# Engineering a nanobody against a DUF1462 family protein

The target is a DUF1462 family protein from the Terrabacteria group.

Target sequence: MEQPVTVRIFGTLIACREGTVDAWRDTAAFARRALGKRFGNRVAVEYYALFSPEMDRFPEVVALVAAGQGQVPLVFVEGELLSSGGKVSVPDIRRRLEAIGLKPQL

Starting nanobody, numbered sequentially along the chain: EVQLVESGGGLVQPGGSLRLSCAASDYPVSDLNTGWYRQAPGKGREFVAAIFIDGSTNYADSVKGRFTISRDNSKNTVYLQMNSLRAEDTAVYYCAAVDVIRNLNFYWGQGTQVTVSS

Folding the sequences together gives this model.
């Protein structure tokens, strides 16, 4: 059975005037819906908080940011960094997925 | 530019306590999500604890109930109180922070050694 291609988004709480929001988790949920419409179950979108026990699963991500090579949010497709900083770009994720051979389902 | 300096490490017997400090300079700690990672020899860095700008906290399961993270804005410092220390807590402890207001950069301290042995 073919395993889905994994998109991993790493973020943290951010501040605004009226408190803190988990905007990157919400963005990951939006990306999951959008990419799911296009690729079905062939793509999995995961969100991880950078200050959480789940980060122990990703020592290479921790090493990358420890080397000064990370800015929130980080987006990986199949273990390869797609973006660091800025916005999470669903179109950029889609293009990377297509470039590695994922076909849309409609 | 945010700089983080850890202190408070040392040698302690099992069951003992230490308090680590992470002093931030050139930026208020109240605007940082700040936490601790640790690295034992031959291993990757593992998450220990964090305190977020809203004051909420997160802990690794292996340290819950023994370690407490706190922030003192007047001293611009985050603390990790480590109680009931065990040999498996031996590691270099790194302070890490994200500037969640301005640039979303990661910052890391130099590390402080904690050694728990009889």

Every structure and every shift in binding described here is a prediction, not a measurement.

## Candidate 1: T34D

T34D, in CDR1, ranks level with the starting design, which remains the baseline. Threonine and aspartate both only graze target F51, so the new charge probably has little to act on at the interface.

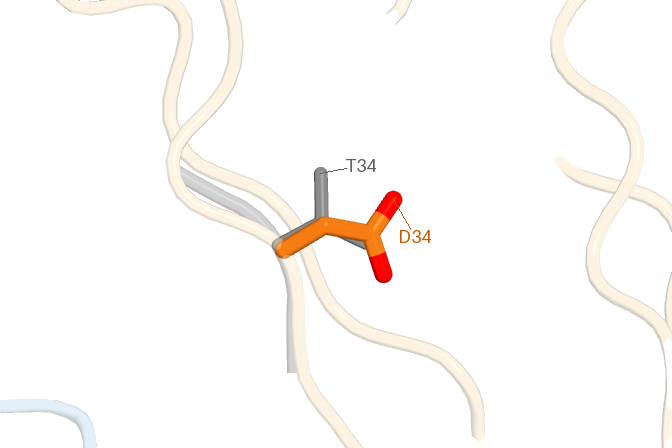
T34D, with the old side chain gray and the new one orange; target residues, blue in close-ups, are too distant to appear here. Each close-up shows one of several predicted models, with close polar atoms joined by dashes; only those that persist from model to model count as bonds in the text.

## Candidate 2: I53K + N105F

I53K + N105F leaves the ranking essentially unchanged and is not kept. In CDR2, I53 rests against target A15 and T20, while lysine retains only A15. In CDR3, phenylalanine trades the hydrogen bond from N105 to target Q71 for packing, and binder F106 gains a backbone hydrogen bond with target G70. The gains and losses may cancel.

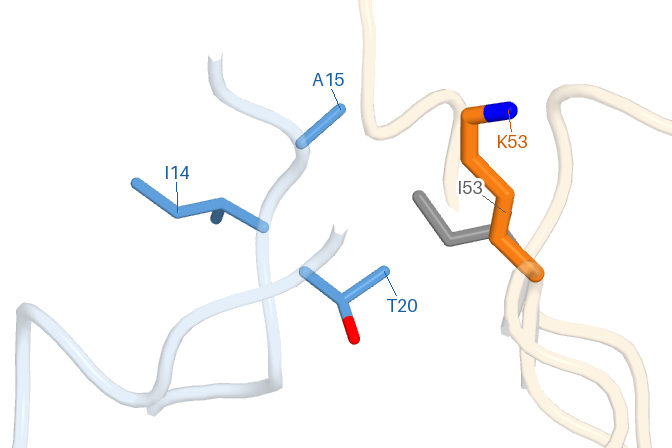
I53K beside target I14, A15 and T20.

## Candidate 3: T34Y + Y59E

T34Y + Y59E ranks lower, so the baseline stands. Before and after, position 34 only brushes target F51, as CDR2 position 59 does target P53, which leaves the drop unexplained locally. The cause may be indirect: binder L104 and W108 lose their hydrogen bonds to the backbones of target V72 and V65, respectively.

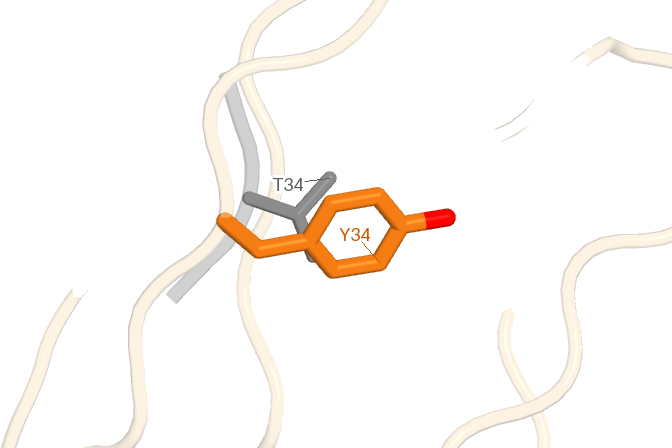
T34Y, with no target residue near enough to draw.

## Candidate 4: N105Q

With N105Q, the design ranks about the same, and the baseline is retained. Glutamine carries the same amide as asparagine, one carbon farther out, and likewise hydrogen-bonds to target Q71.

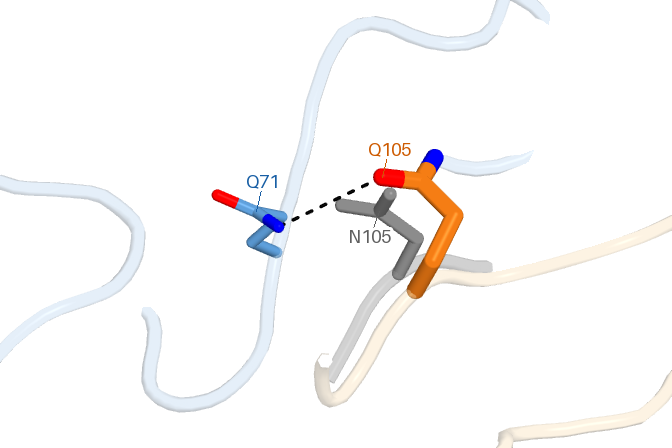
N105Q beside target Q71.

## Candidate 5: N105R + F106I

N105R + F106I ranks higher and becomes the baseline. Arginine lies against target Q71 instead of hydrogen-bonding to it. Isoleucine keeps the phenylalanine's contacts with target L50 and V65, adds G70 and V72, and forms a backbone hydrogen bond with G70. Binder V98 also reaches target T12.

The smaller side chain at 106 may let CDR3 settle closer to this largely nonpolar patch, although neither change is tested alone.

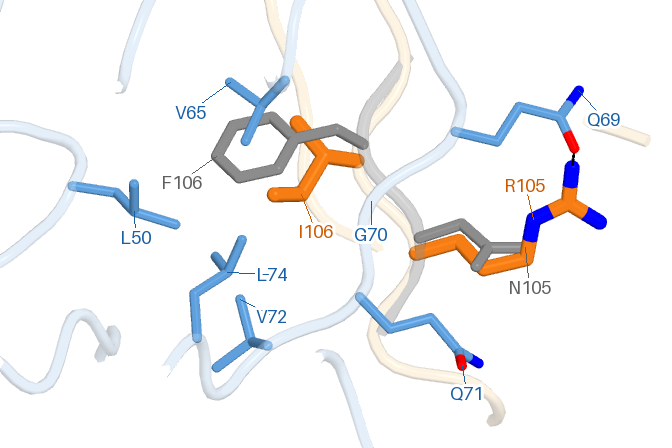
N105R + F106I among target L50, V65, G70, Q71 and V72.

## Candidate 6: Y59L + V98L + I106Y

Y59L + V98L + I106Y ranks far lower and is discarded. Position 59 remains marginal to target P53. In CDR3, L98 keeps target T12 but loses the valine's contacts with F51 and V72. Y106 touches target L50, V65 and now F51, but gives up G70 and V72.

Hydrogen bonds from binder Y37 to target L50 and from binder L104 to target V72 also disappear. The added bulk in CDR3 may be pushing the loop out of place.

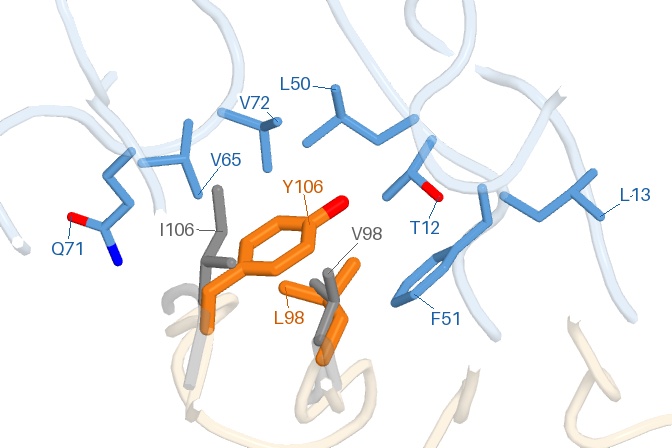
V98L + I106Y near target T12, L50, F51, V65 and V72.

## Candidate 7: N33Y + F52V

N33Y + F52V ranks far below the baseline and is dropped. In CDR1, N33 hydrogen-bonds to target T12 and the backbone of L13. Tyrosine lies against target L13 and F51 but makes neither bond. In CDR2, valine keeps target L13 but loses the F52 ring's contact with target F51.

New contacts from binder V100 to target L13, I14 and A15 apparently do not make up for the lost polar and aromatic interactions.

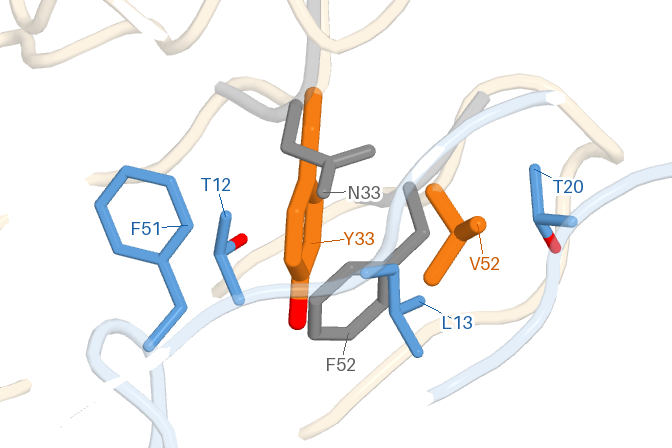
N33Y + F52V near target T12, L13, T20 and F51.

## Candidate 8: A50L + F52Y + D54T

The CDR2 combination A50L + F52Y + D54T ranks much lower and is not kept. L50 still touches target F51, and T54 still touches target T20, but Y52 retains only target L13. Binder N33 loses its packing with target F51, and binder N58 its hydrogen bond to that residue's backbone. Crowding around target F51 is a plausible cause, though no single change can be blamed.

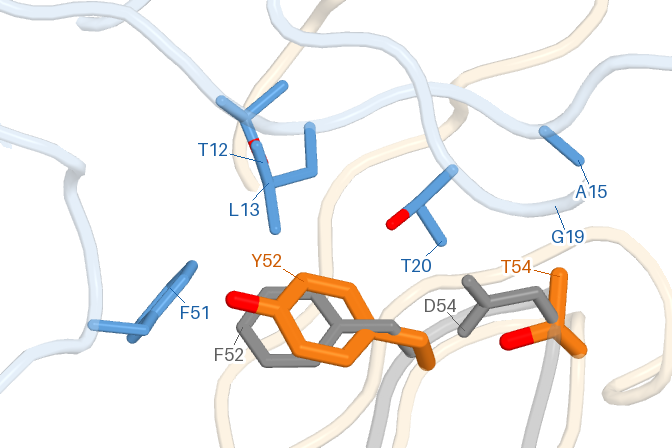
F52Y + D54T near target L13, T20 and F51.

## Candidate 9: N33Q + F52T + I106A

N33Q + F52T + I106A ranks lower, leaving the baseline in place. Glutamine preserves the hydrogen bond to target T12 but not the one to L13. Threonine touches target L13 without reaching F51. Alanine merely grazes target V65, giving up the isoleucine's broad packing and its backbone bond with target G70. Each change removes an interaction, so any of them may contribute.

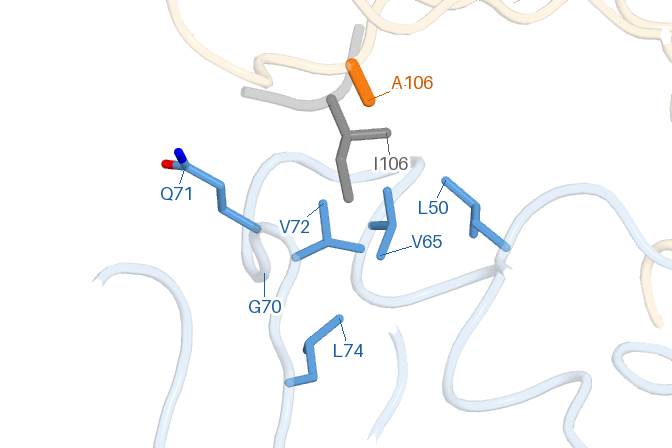
I106A facing target L50, V65, G70 and V72.

## Candidate 10: L104F

L104F, in CDR3, ranks higher and is carried forward. Phenylalanine keeps the leucine's packing and backbone hydrogen bond with target V72 and also reaches target I14, which binder V100 now touches too. The gain belongs to this one change, probably because the larger ring covers the nonpolar surface between target I14 and V72.

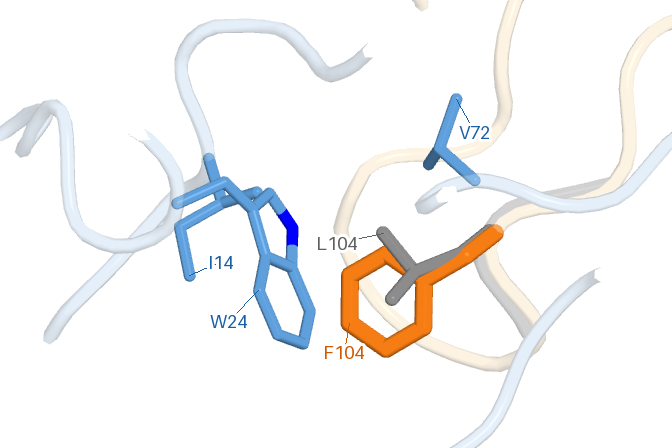
L104F beside target I14, W24 and V72.

## Candidate 11: G35I

G35I, in CDR1, ranks far lower and is set aside. Glycine scarcely meets target F51, whereas isoleucine presses against it. Meanwhile binder N33 and A50 lose that ring, and binder Y37 loses target M55. Glycine seems to leave the room that target F51 needs, so one new contact comes at the expense of the surrounding fit.

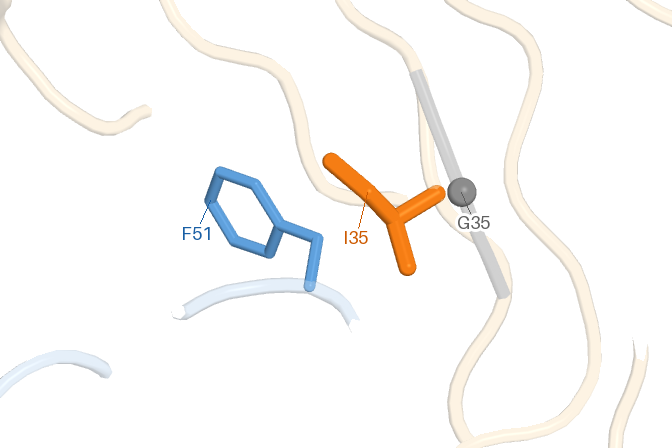
G35I beside target F51.

## Candidate 12: N33K + N103D

N33K + N103D ranks far lower, and the baseline holds. In the baseline, N33 hydrogen-bonds to target T12 and L13, and the backbone of N103, in CDR3, bonds to target Q71. The candidate cannot be placed reliably on the target, so its contacts offer no explanation. Lysine may be a poor substitute for the short amide, but the aspartate could matter too.

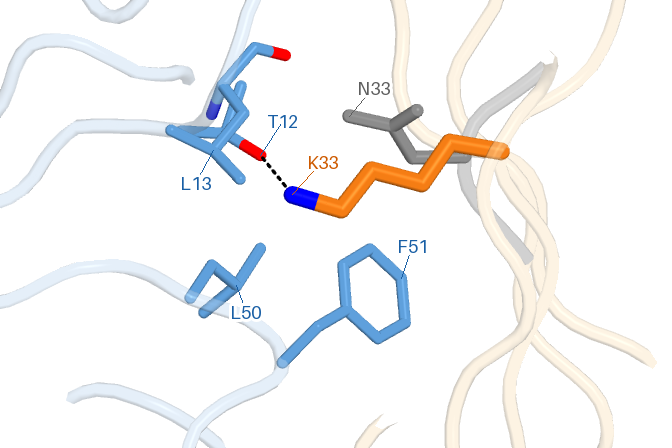
N33K with target T12, L13, L50 and F51.

## Candidate 13: I106N

I106N ranks on a par with the baseline and is not adopted. Asparagine still touches target V65 and hydrogen-bonds to the backbone of target G70, but leaves V72. Binder F104 also loses its packing and backbone bond with target V72, and binder R105 loses target Q71. The side-chain hydrogen bond may compensate; in any case, position 106 tolerates a compact polar residue.

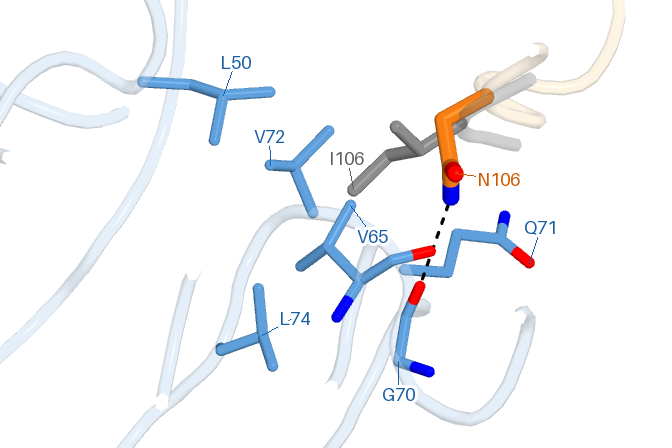
I106N among target V65, G70, Q71 and V72.

## Candidate 14: D54Y + A96I

D54Y + A96I makes no clear difference to the ranking, so the baseline stays. Tyrosine lies against target T20 without the aspartate's hydrogen bond. At the base of CDR3, isoleucine touches target F51 as alanine does, while binder Y37 loses that contact. The packing appears to be redistributed with little net effect.

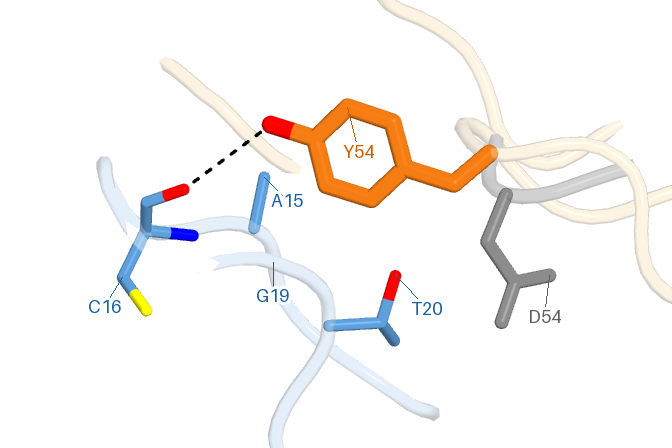
D54Y near target A15, C16, G19 and T20.

## Candidate 15: D54S + A96I + N103T

D54S + A96I + N103T ranks higher, and all three changes enter the baseline. Serine gives up the hydrogen bond to target T20 and hardly touches it. I96 keeps position 96 against target F51, and T103 preserves the backbone bond to target Q71.

Binder I106 gains target Q71 and binder Y37 loses target F51, but both shifts also accompany A96I in candidate 14. The contacts therefore do not explain the gain or show which change supplies it.

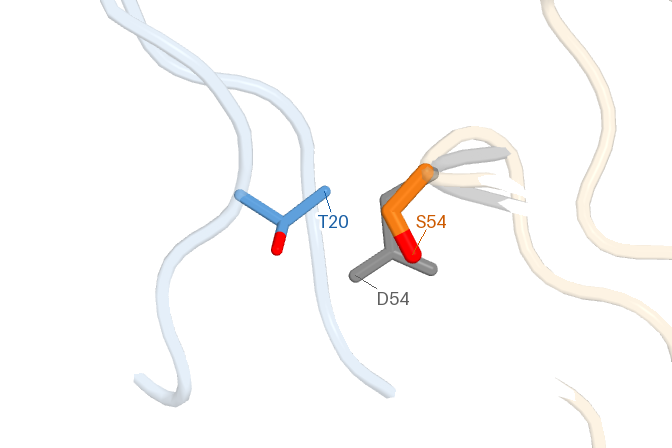
D54S beside target T20.

## Candidate 16: I101F + F104I

I101F + F104I, both in CDR3, ranks much lower and is discarded. Position 101 touches target A15 with either side chain. I104 keeps target I14 but loses both packing and backbone bonding with V72. Hydrogen bonds from binder N33 to target T12 and from binder T103 to target Q71 vanish as well. This fits the value of a ring at 104 seen in candidate 10, although I101F may share the blame.

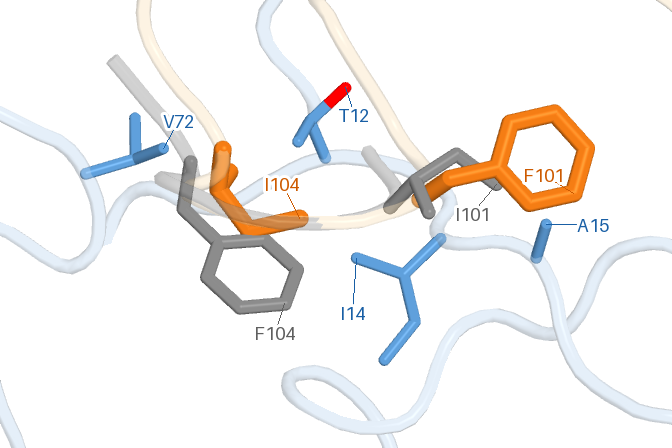
I101F + F104I near target T12, I14, A15 and V72.

## Candidate 17: F104G + I106L

With F104G + I106L, the design ranks far lower, and neither change is kept. Glycine retains the backbone bond with target V72 but has no side chain to cover I14 and V72. Leucine keeps target G70 and Q71, including the backbone bond to G70, but loses L50, V65 and V72. Binder I96 also loses target F51, and binder V100 its bond with target A15. The surviving backbone bonds seem insufficient without the nonpolar packing around them.

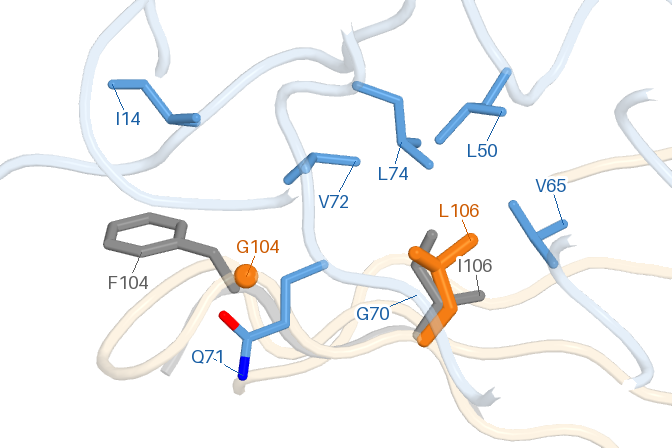
F104G + I106L among target I14, L50, V65, G70 and V72.

## The final design

The best design is candidate 15, which carries D54S + A96I + N103T + L104F + N105R + F106I. It ranks far higher than the starting nanobody, and its interface is predicted with confidence.

Final sequence: EVQLVESGGGLVQPGGSLRLSCAASDYPVSDLNTGWYRQAPGKGREFVAAIFISGSTNYADSVKGRFTISRDNSKNTVYLQMNSLRAEDTAVYYCIAVDVIRTFRIYWGQGTQVTVSS

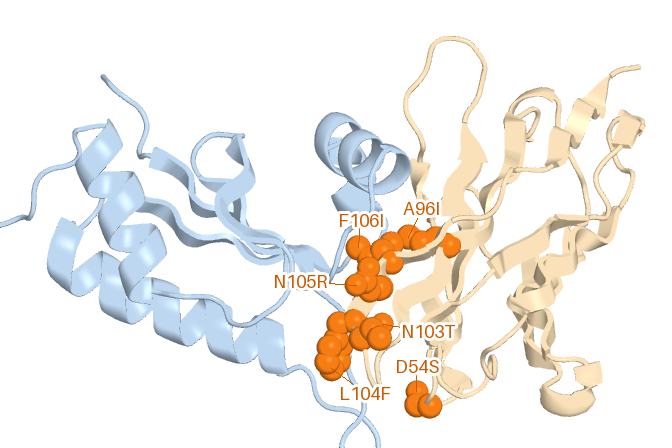
The final complex, with the target pale blue, the binder pale orange and the side chains that differ from the start as orange spheres.

## What this target wants from a binder

The predictions favor a CDR3 that combines backbone hydrogen bonds to target A15, G70, Q71 and V72 with close nonpolar packing. The clearest preference is for phenylalanine at binder position 104, spanning target I14 and V72. Isoleucine at 106, alongside R105, suits the patch around target L50 and V65, and asparagine is tolerated there. Designs with tyrosine, alanine or leucine at 106 rank lower, though always in combination with other changes.

They also favor an uncrowded pocket for target F51, lined by binder N33, F47, A50, F52, I96 and V98. Glycine is best kept at 35. The combined changes suggest also keeping a short amide at 33 for target T12 and L13, a small residue at 50 and phenylalanine at 52. Binder framework residues Y37, F47 and W108 supply aromatic packing against target M55, P53 and V65, respectively, but no alternatives are tested.

Binder positions 54 and 105 accept varied side chains. What the predictions disfavor is filling the space beside target F51 at position 35, disturbing the hydrogen bonds of binder N33, and stripping nonpolar packing from 104 and 106 together.